User: How can a nanobody grip a site made largely of small residues, aliphatic side chains and exposed backbone? The target is the FKBP-type PPIase domain of trigger factor from Frankia alni.

Target sequence: GDFVSLDLSAQADGKPIEGAEATGLSYEVGSGNLIEGLDEAIVGAADGESRTFTTELLAGDQAGQQAEVTATVRGVKEKELP

Starting nanobody, numbered sequentially: EVQLVESGGGLVQAGGSLGLSCSASGLISSHYEYGWYRQAPGKQREFVARIFLLLDARYADTVKGRFTISRDNAKNTVYLQMNSLKPEDTAVYYCSSTDTHGNTYWGQGTLVTVSS

Expert: Such a surface calls for close shape matching and well-aimed hydrogen bonds. All structures and binding effects here come from prediction, not laboratory measurement.

User: What do the nanobody edits L54V and L55Y do in CDR2?

Expert: They are predicted to improve binding, and the variant becomes the current lead. Y55 keeps leucine's contacts, reaches target A10 and V69, and hydrogen-bonds to target A20's backbone. V54 trades a backbone bond with target G19 for bonds with L58 and A59. Tyrosine's longer, polar-tipped ring plausibly fills the site better, though either edit could contribute.

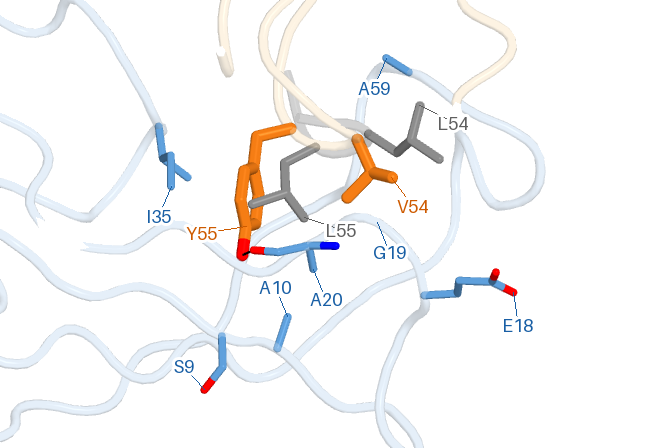
L55Y and L54V near target A10, A20 and I35, with old side chains gray, new ones orange and the target blue. Here and below, any dashes link polar atoms that lie close in one sampled model; some don't hold up in repeat predictions, and the text doesn't count them.

User: What about V54T with Y55L?

Expert: This ranks far lower, and no reliable binding mode emerges. Leucine gives up the ring, while threonine puts a hydroxyl where valine meets target A20 and L57, possibly an unwelcome polarity.

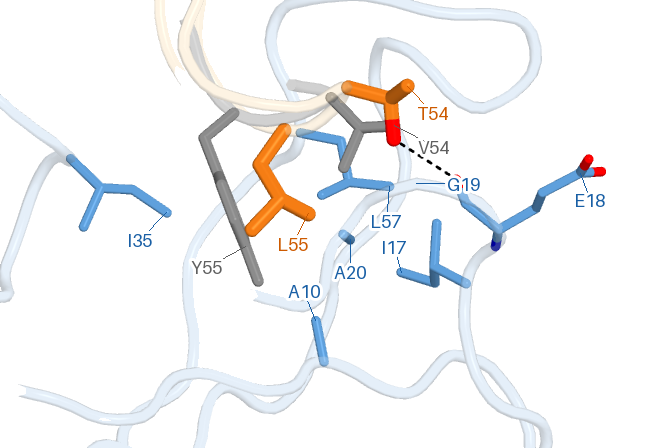
Y55L and V54T near target A10, A20 and L57.

User: And F52S with R58G, also in CDR2?

Expert: The pair is predicted to impair binding severely, leaving the placement uncertain. In the current lead, F52 rests against target L8, L25, L34 and I35, and R58 bonds to the backbone of target G32 and N33. Serine and glycine probably replace neither role.

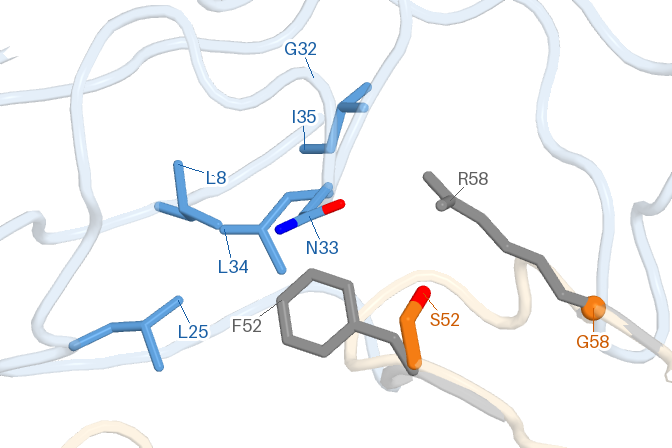
F52S and R58G overlaid on the earlier pose, near target L25, N33 and L34.

User: Next come L53I and, in CDR3, T100R.

Expert: The variant outperforms in silico and is carried forward. I53 settles against target A20, which leucine only grazes. R100 keeps threonine's contacts with target G24, L25 and S26 and adds a hydrogen bond to T23's backbone. Either improved fit could explain the gain.

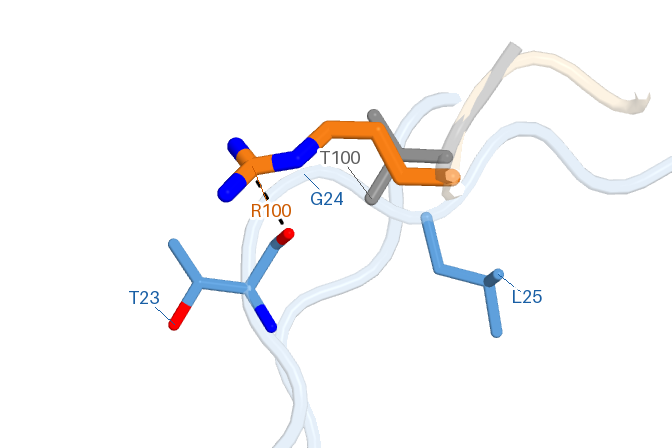
T100R beside target T23, G24 and L25.

User: How do F52L and I53R fare?

Expert: They are far inferior by the score, with no dependable pose. Leucine may cover the target's hydrophobic cluster less fully than phenylalanine, and arginine brings charge to a nonpolar contact with target A20.

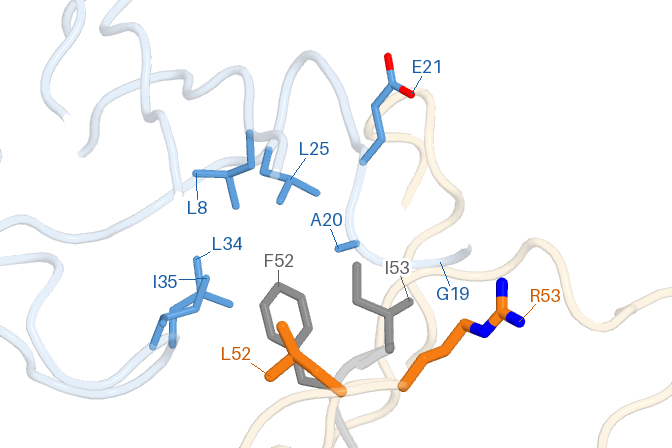
F52L and I53R near target A20, L25 and L34.

User: Suppose Y32Q in CDR1 joins F52D and Y55D.

Expert: The trio is predicted to be strongly deleterious, and its docking is unresolved. Y32 normally lies against target A22 and bonds to T23's backbone. All these rings disappear, and burying aspartates among the target's aliphatic residues is probably costly.

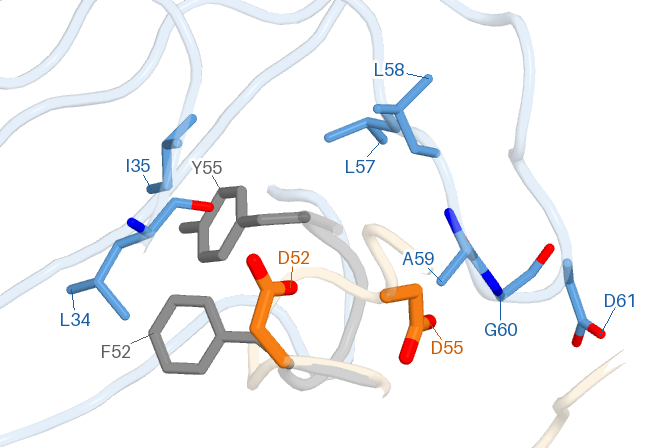
Y55D and F52D overlaid on the earlier pose, near target L34, I35 and L57.

User: What happens with R50S and R100T?

Expert: The design ranks lower. Serine loses R50's bond to target N33's backbone, and threonine stays against target G24 and L25 but loses the bonds to T23 and S26. New contacts from binder Y32 and R58 apparently do not compensate.

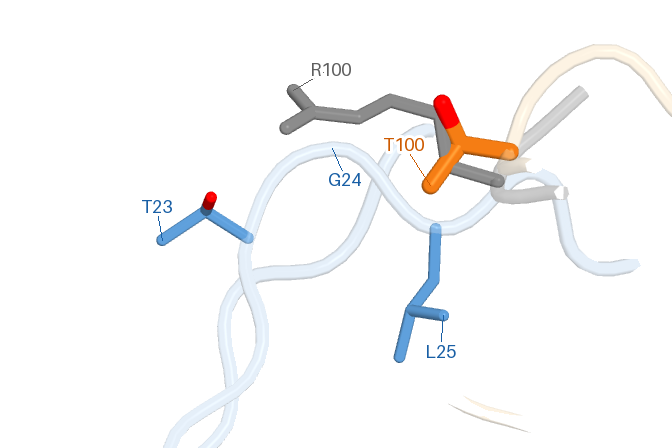
R100T beside target T23, G24 and L25.

User: And Y32F with F52L?

Expert: It underperforms badly in silico and finds no trustworthy orientation. Phenylalanine lacks the hydroxyl that likely bonds to target T23, while leucine removes the ring from the target's L8 and L25 patch. Either loss could matter.

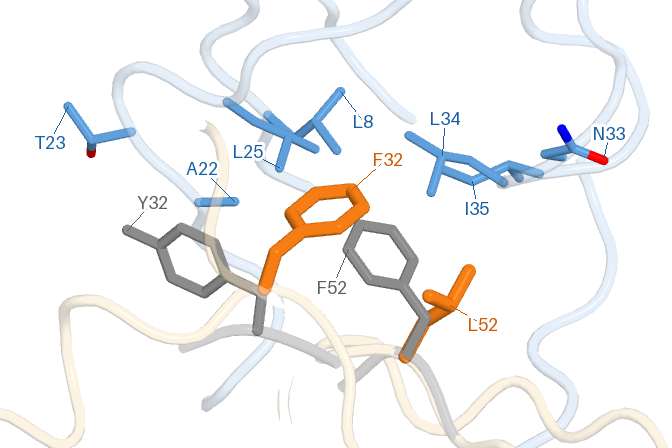
Y32F and F52L overlaid on the earlier pose, near target T23, L25 and L34.

User: What of I51W and D56M?

Expert: Predicted binding is greatly impaired, and the complex is poorly defined. I51 touches target A59, whereas D56 only brushes target L34, L58 and A59. Tryptophan may crowd the loop, but no reliable contacts confirm that.

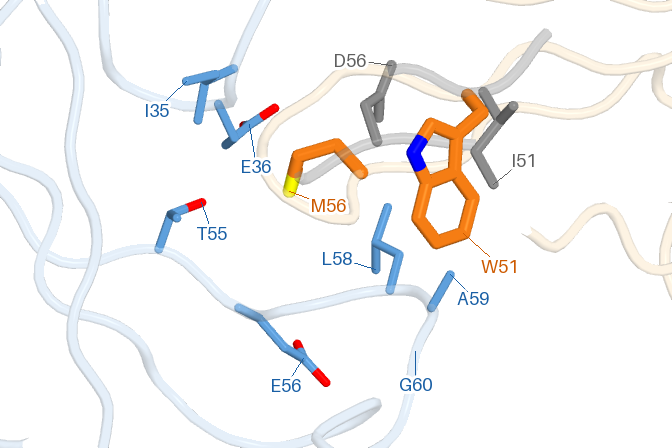
D56M and I51W near target I35, L58 and A59.

User: Consider F52L, V54I and Y55H together.

Expert: They rank much lower, without a credible pose. Histidine is shorter and more polar than Y55, isoleucine adds bulk beside the backbone pairing with target L58 and A59, and F52's ring is gone. Their effects cannot be separated.

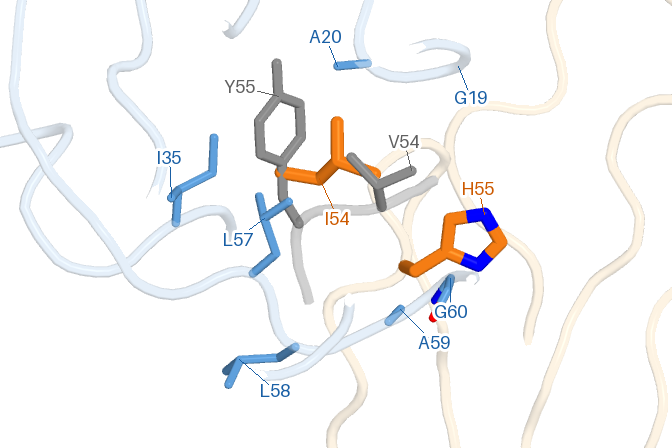
Y55H and V54I overlaid on the earlier pose, near target A20, L58 and A59.

User: How about Y55L with R100S?

Expert: This is predicted to be highly deleterious. L55 still meets target A10, A20 and L57 but loses L8, I35, V69 and the bond to A20. S100 keeps only its backbone bond with target S26. Both replacements seem too short to maintain the fit.

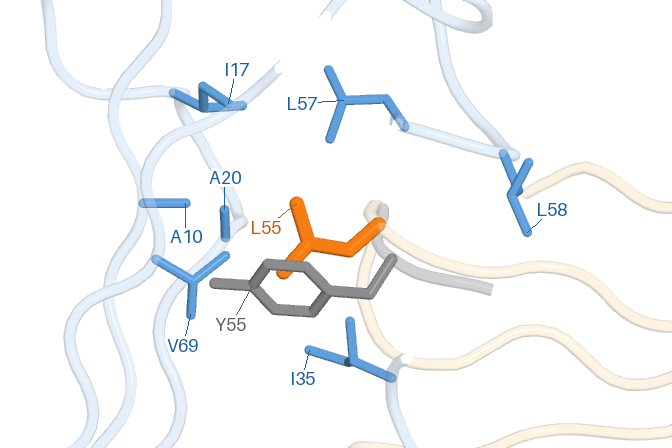
Y55L near target A10, A20, I35 and V69.

User: And D56G, R58Y and R100V?

Expert: The combination is far inferior by the score and has no settled placement. It removes arginines that bond to the backbone at target G32 and T23, and glycine may also loosen CDR2.

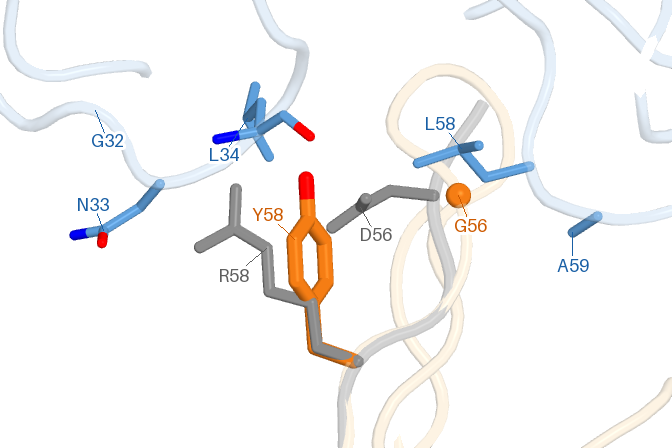
R58Y and D56G overlaid on the earlier pose, near target G32, N33 and L34.

User: What does this round bring with Y32L, D56N and R100I?

Expert: It ranks far lower, with an indeterminate pose. Neither leucine nor isoleucine can supply the side-chain hydrogen bonds that Y32 and R100 offer target T23, a plausible cause. The part played by N56 is unclear.

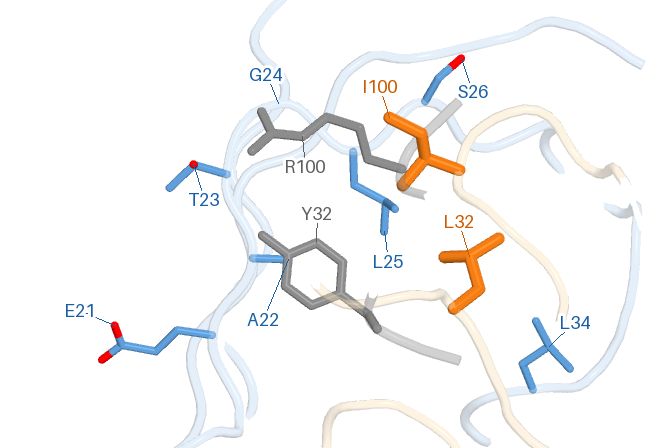
R100I and Y32L near target A22, T23 and G24.

User: What about F52Q and I53L?

Expert: They underperform by a wide margin in silico. Q52 bonds to target N33's backbone and touches L34, but abandons L8, L25 and I35. L53 merely skims target A20 and its neighbors. The new hydrogen bond seems poor payment for lost hydrophobic contact.

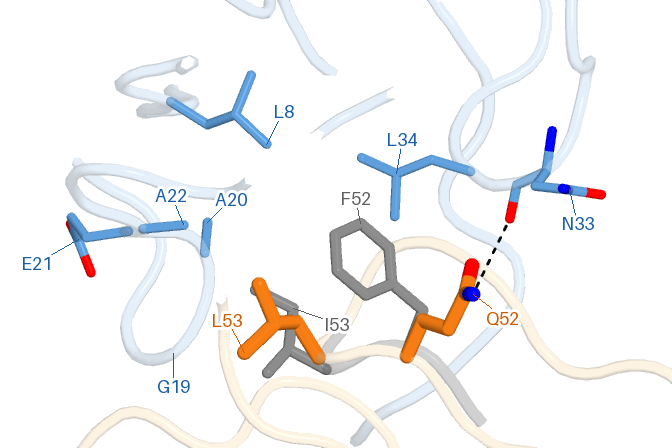
F52Q and I53L near target A20, N33 and L34.

User: Now take E33I, A57L and H101R, one in each CDR.

Expert: Together they are predicted to be beneficial, giving a new current lead. Binder L57 lies against target L58 and A59, which alanine hardly reaches, and D56 now meets target L34, although Y55 loses its backbone bond with target L58. I33 only grazes target L34, and R101, like histidine, only grazes target S26. Added nonpolar contact may help, but no edit is isolated.

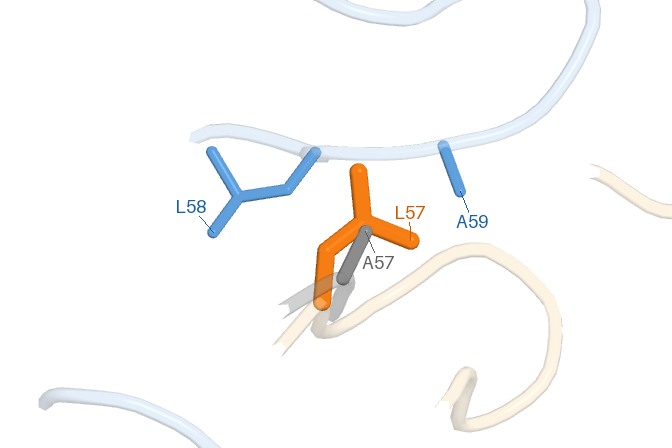
A57L beside target L58 and A59.

User: And R50S, D56Y and R100N?

Expert: These are predicted to impair binding. Y56 adds contact with target L58, and N100 keeps arginine's contacts while also bonding to target G24's backbone. However, S50 loses target N33, and binder R58 lets go of target G32 and N33. Releasing that loop may outweigh the gains.

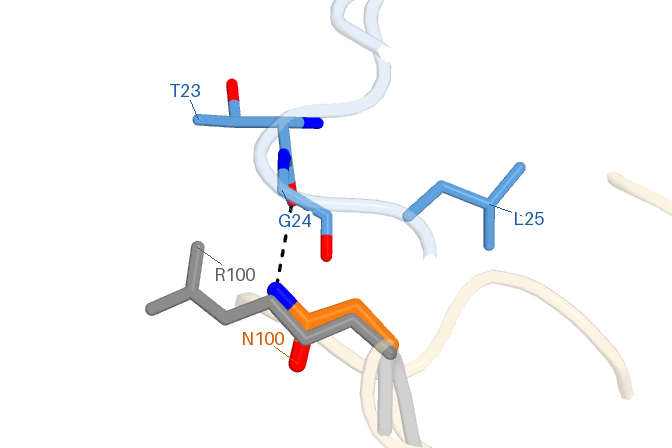
R100N beside target T23, G24 and L25.

User: Which design is best overall?

Expert: The one carrying E33I, L53I, L54V, L55Y, A57L, T100R and H101R. It ranks far higher than the start, with a confidently predicted interface.

Final sequence: EVQLVESGGGLVQAGGSLGLSCSASGLISSHYIYGWYRQAPGKQREFVARIFIVYDLRYADTVKGRFTISRDNAKNTVYLQMNSLKPEDTAVYYCSSTDRRGNTYWGQGTLVTVSS

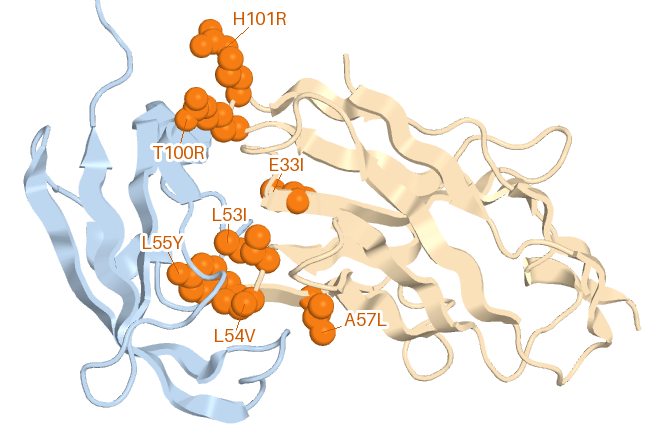
The final complex, with the target pale blue, the binder pale orange and side chains differing from the start as orange spheres.

User: So what does this target want?

Expert: The predictions favor an aromatic CDR2 core: F52 against target L8, L25, L34 and I35, and Y55 reaching target A10 and V69 while bonding to A20. Around it, they favor aliphatic side chains at binder 51, 53, 54 and 57, with V54's backbone pairing with target L58 and A59. At the edges, they favor hydrogen-bond donors facing target backbone: Y32 and R100 at T23, R50 at N33, and R58 at G32.

Because the edits come in groups, individual preferences remain inferences. The predictions argue against shrinking the core rings, putting charge into nonpolar contacts, and stripping away the surrounding hydrogen-bond donors.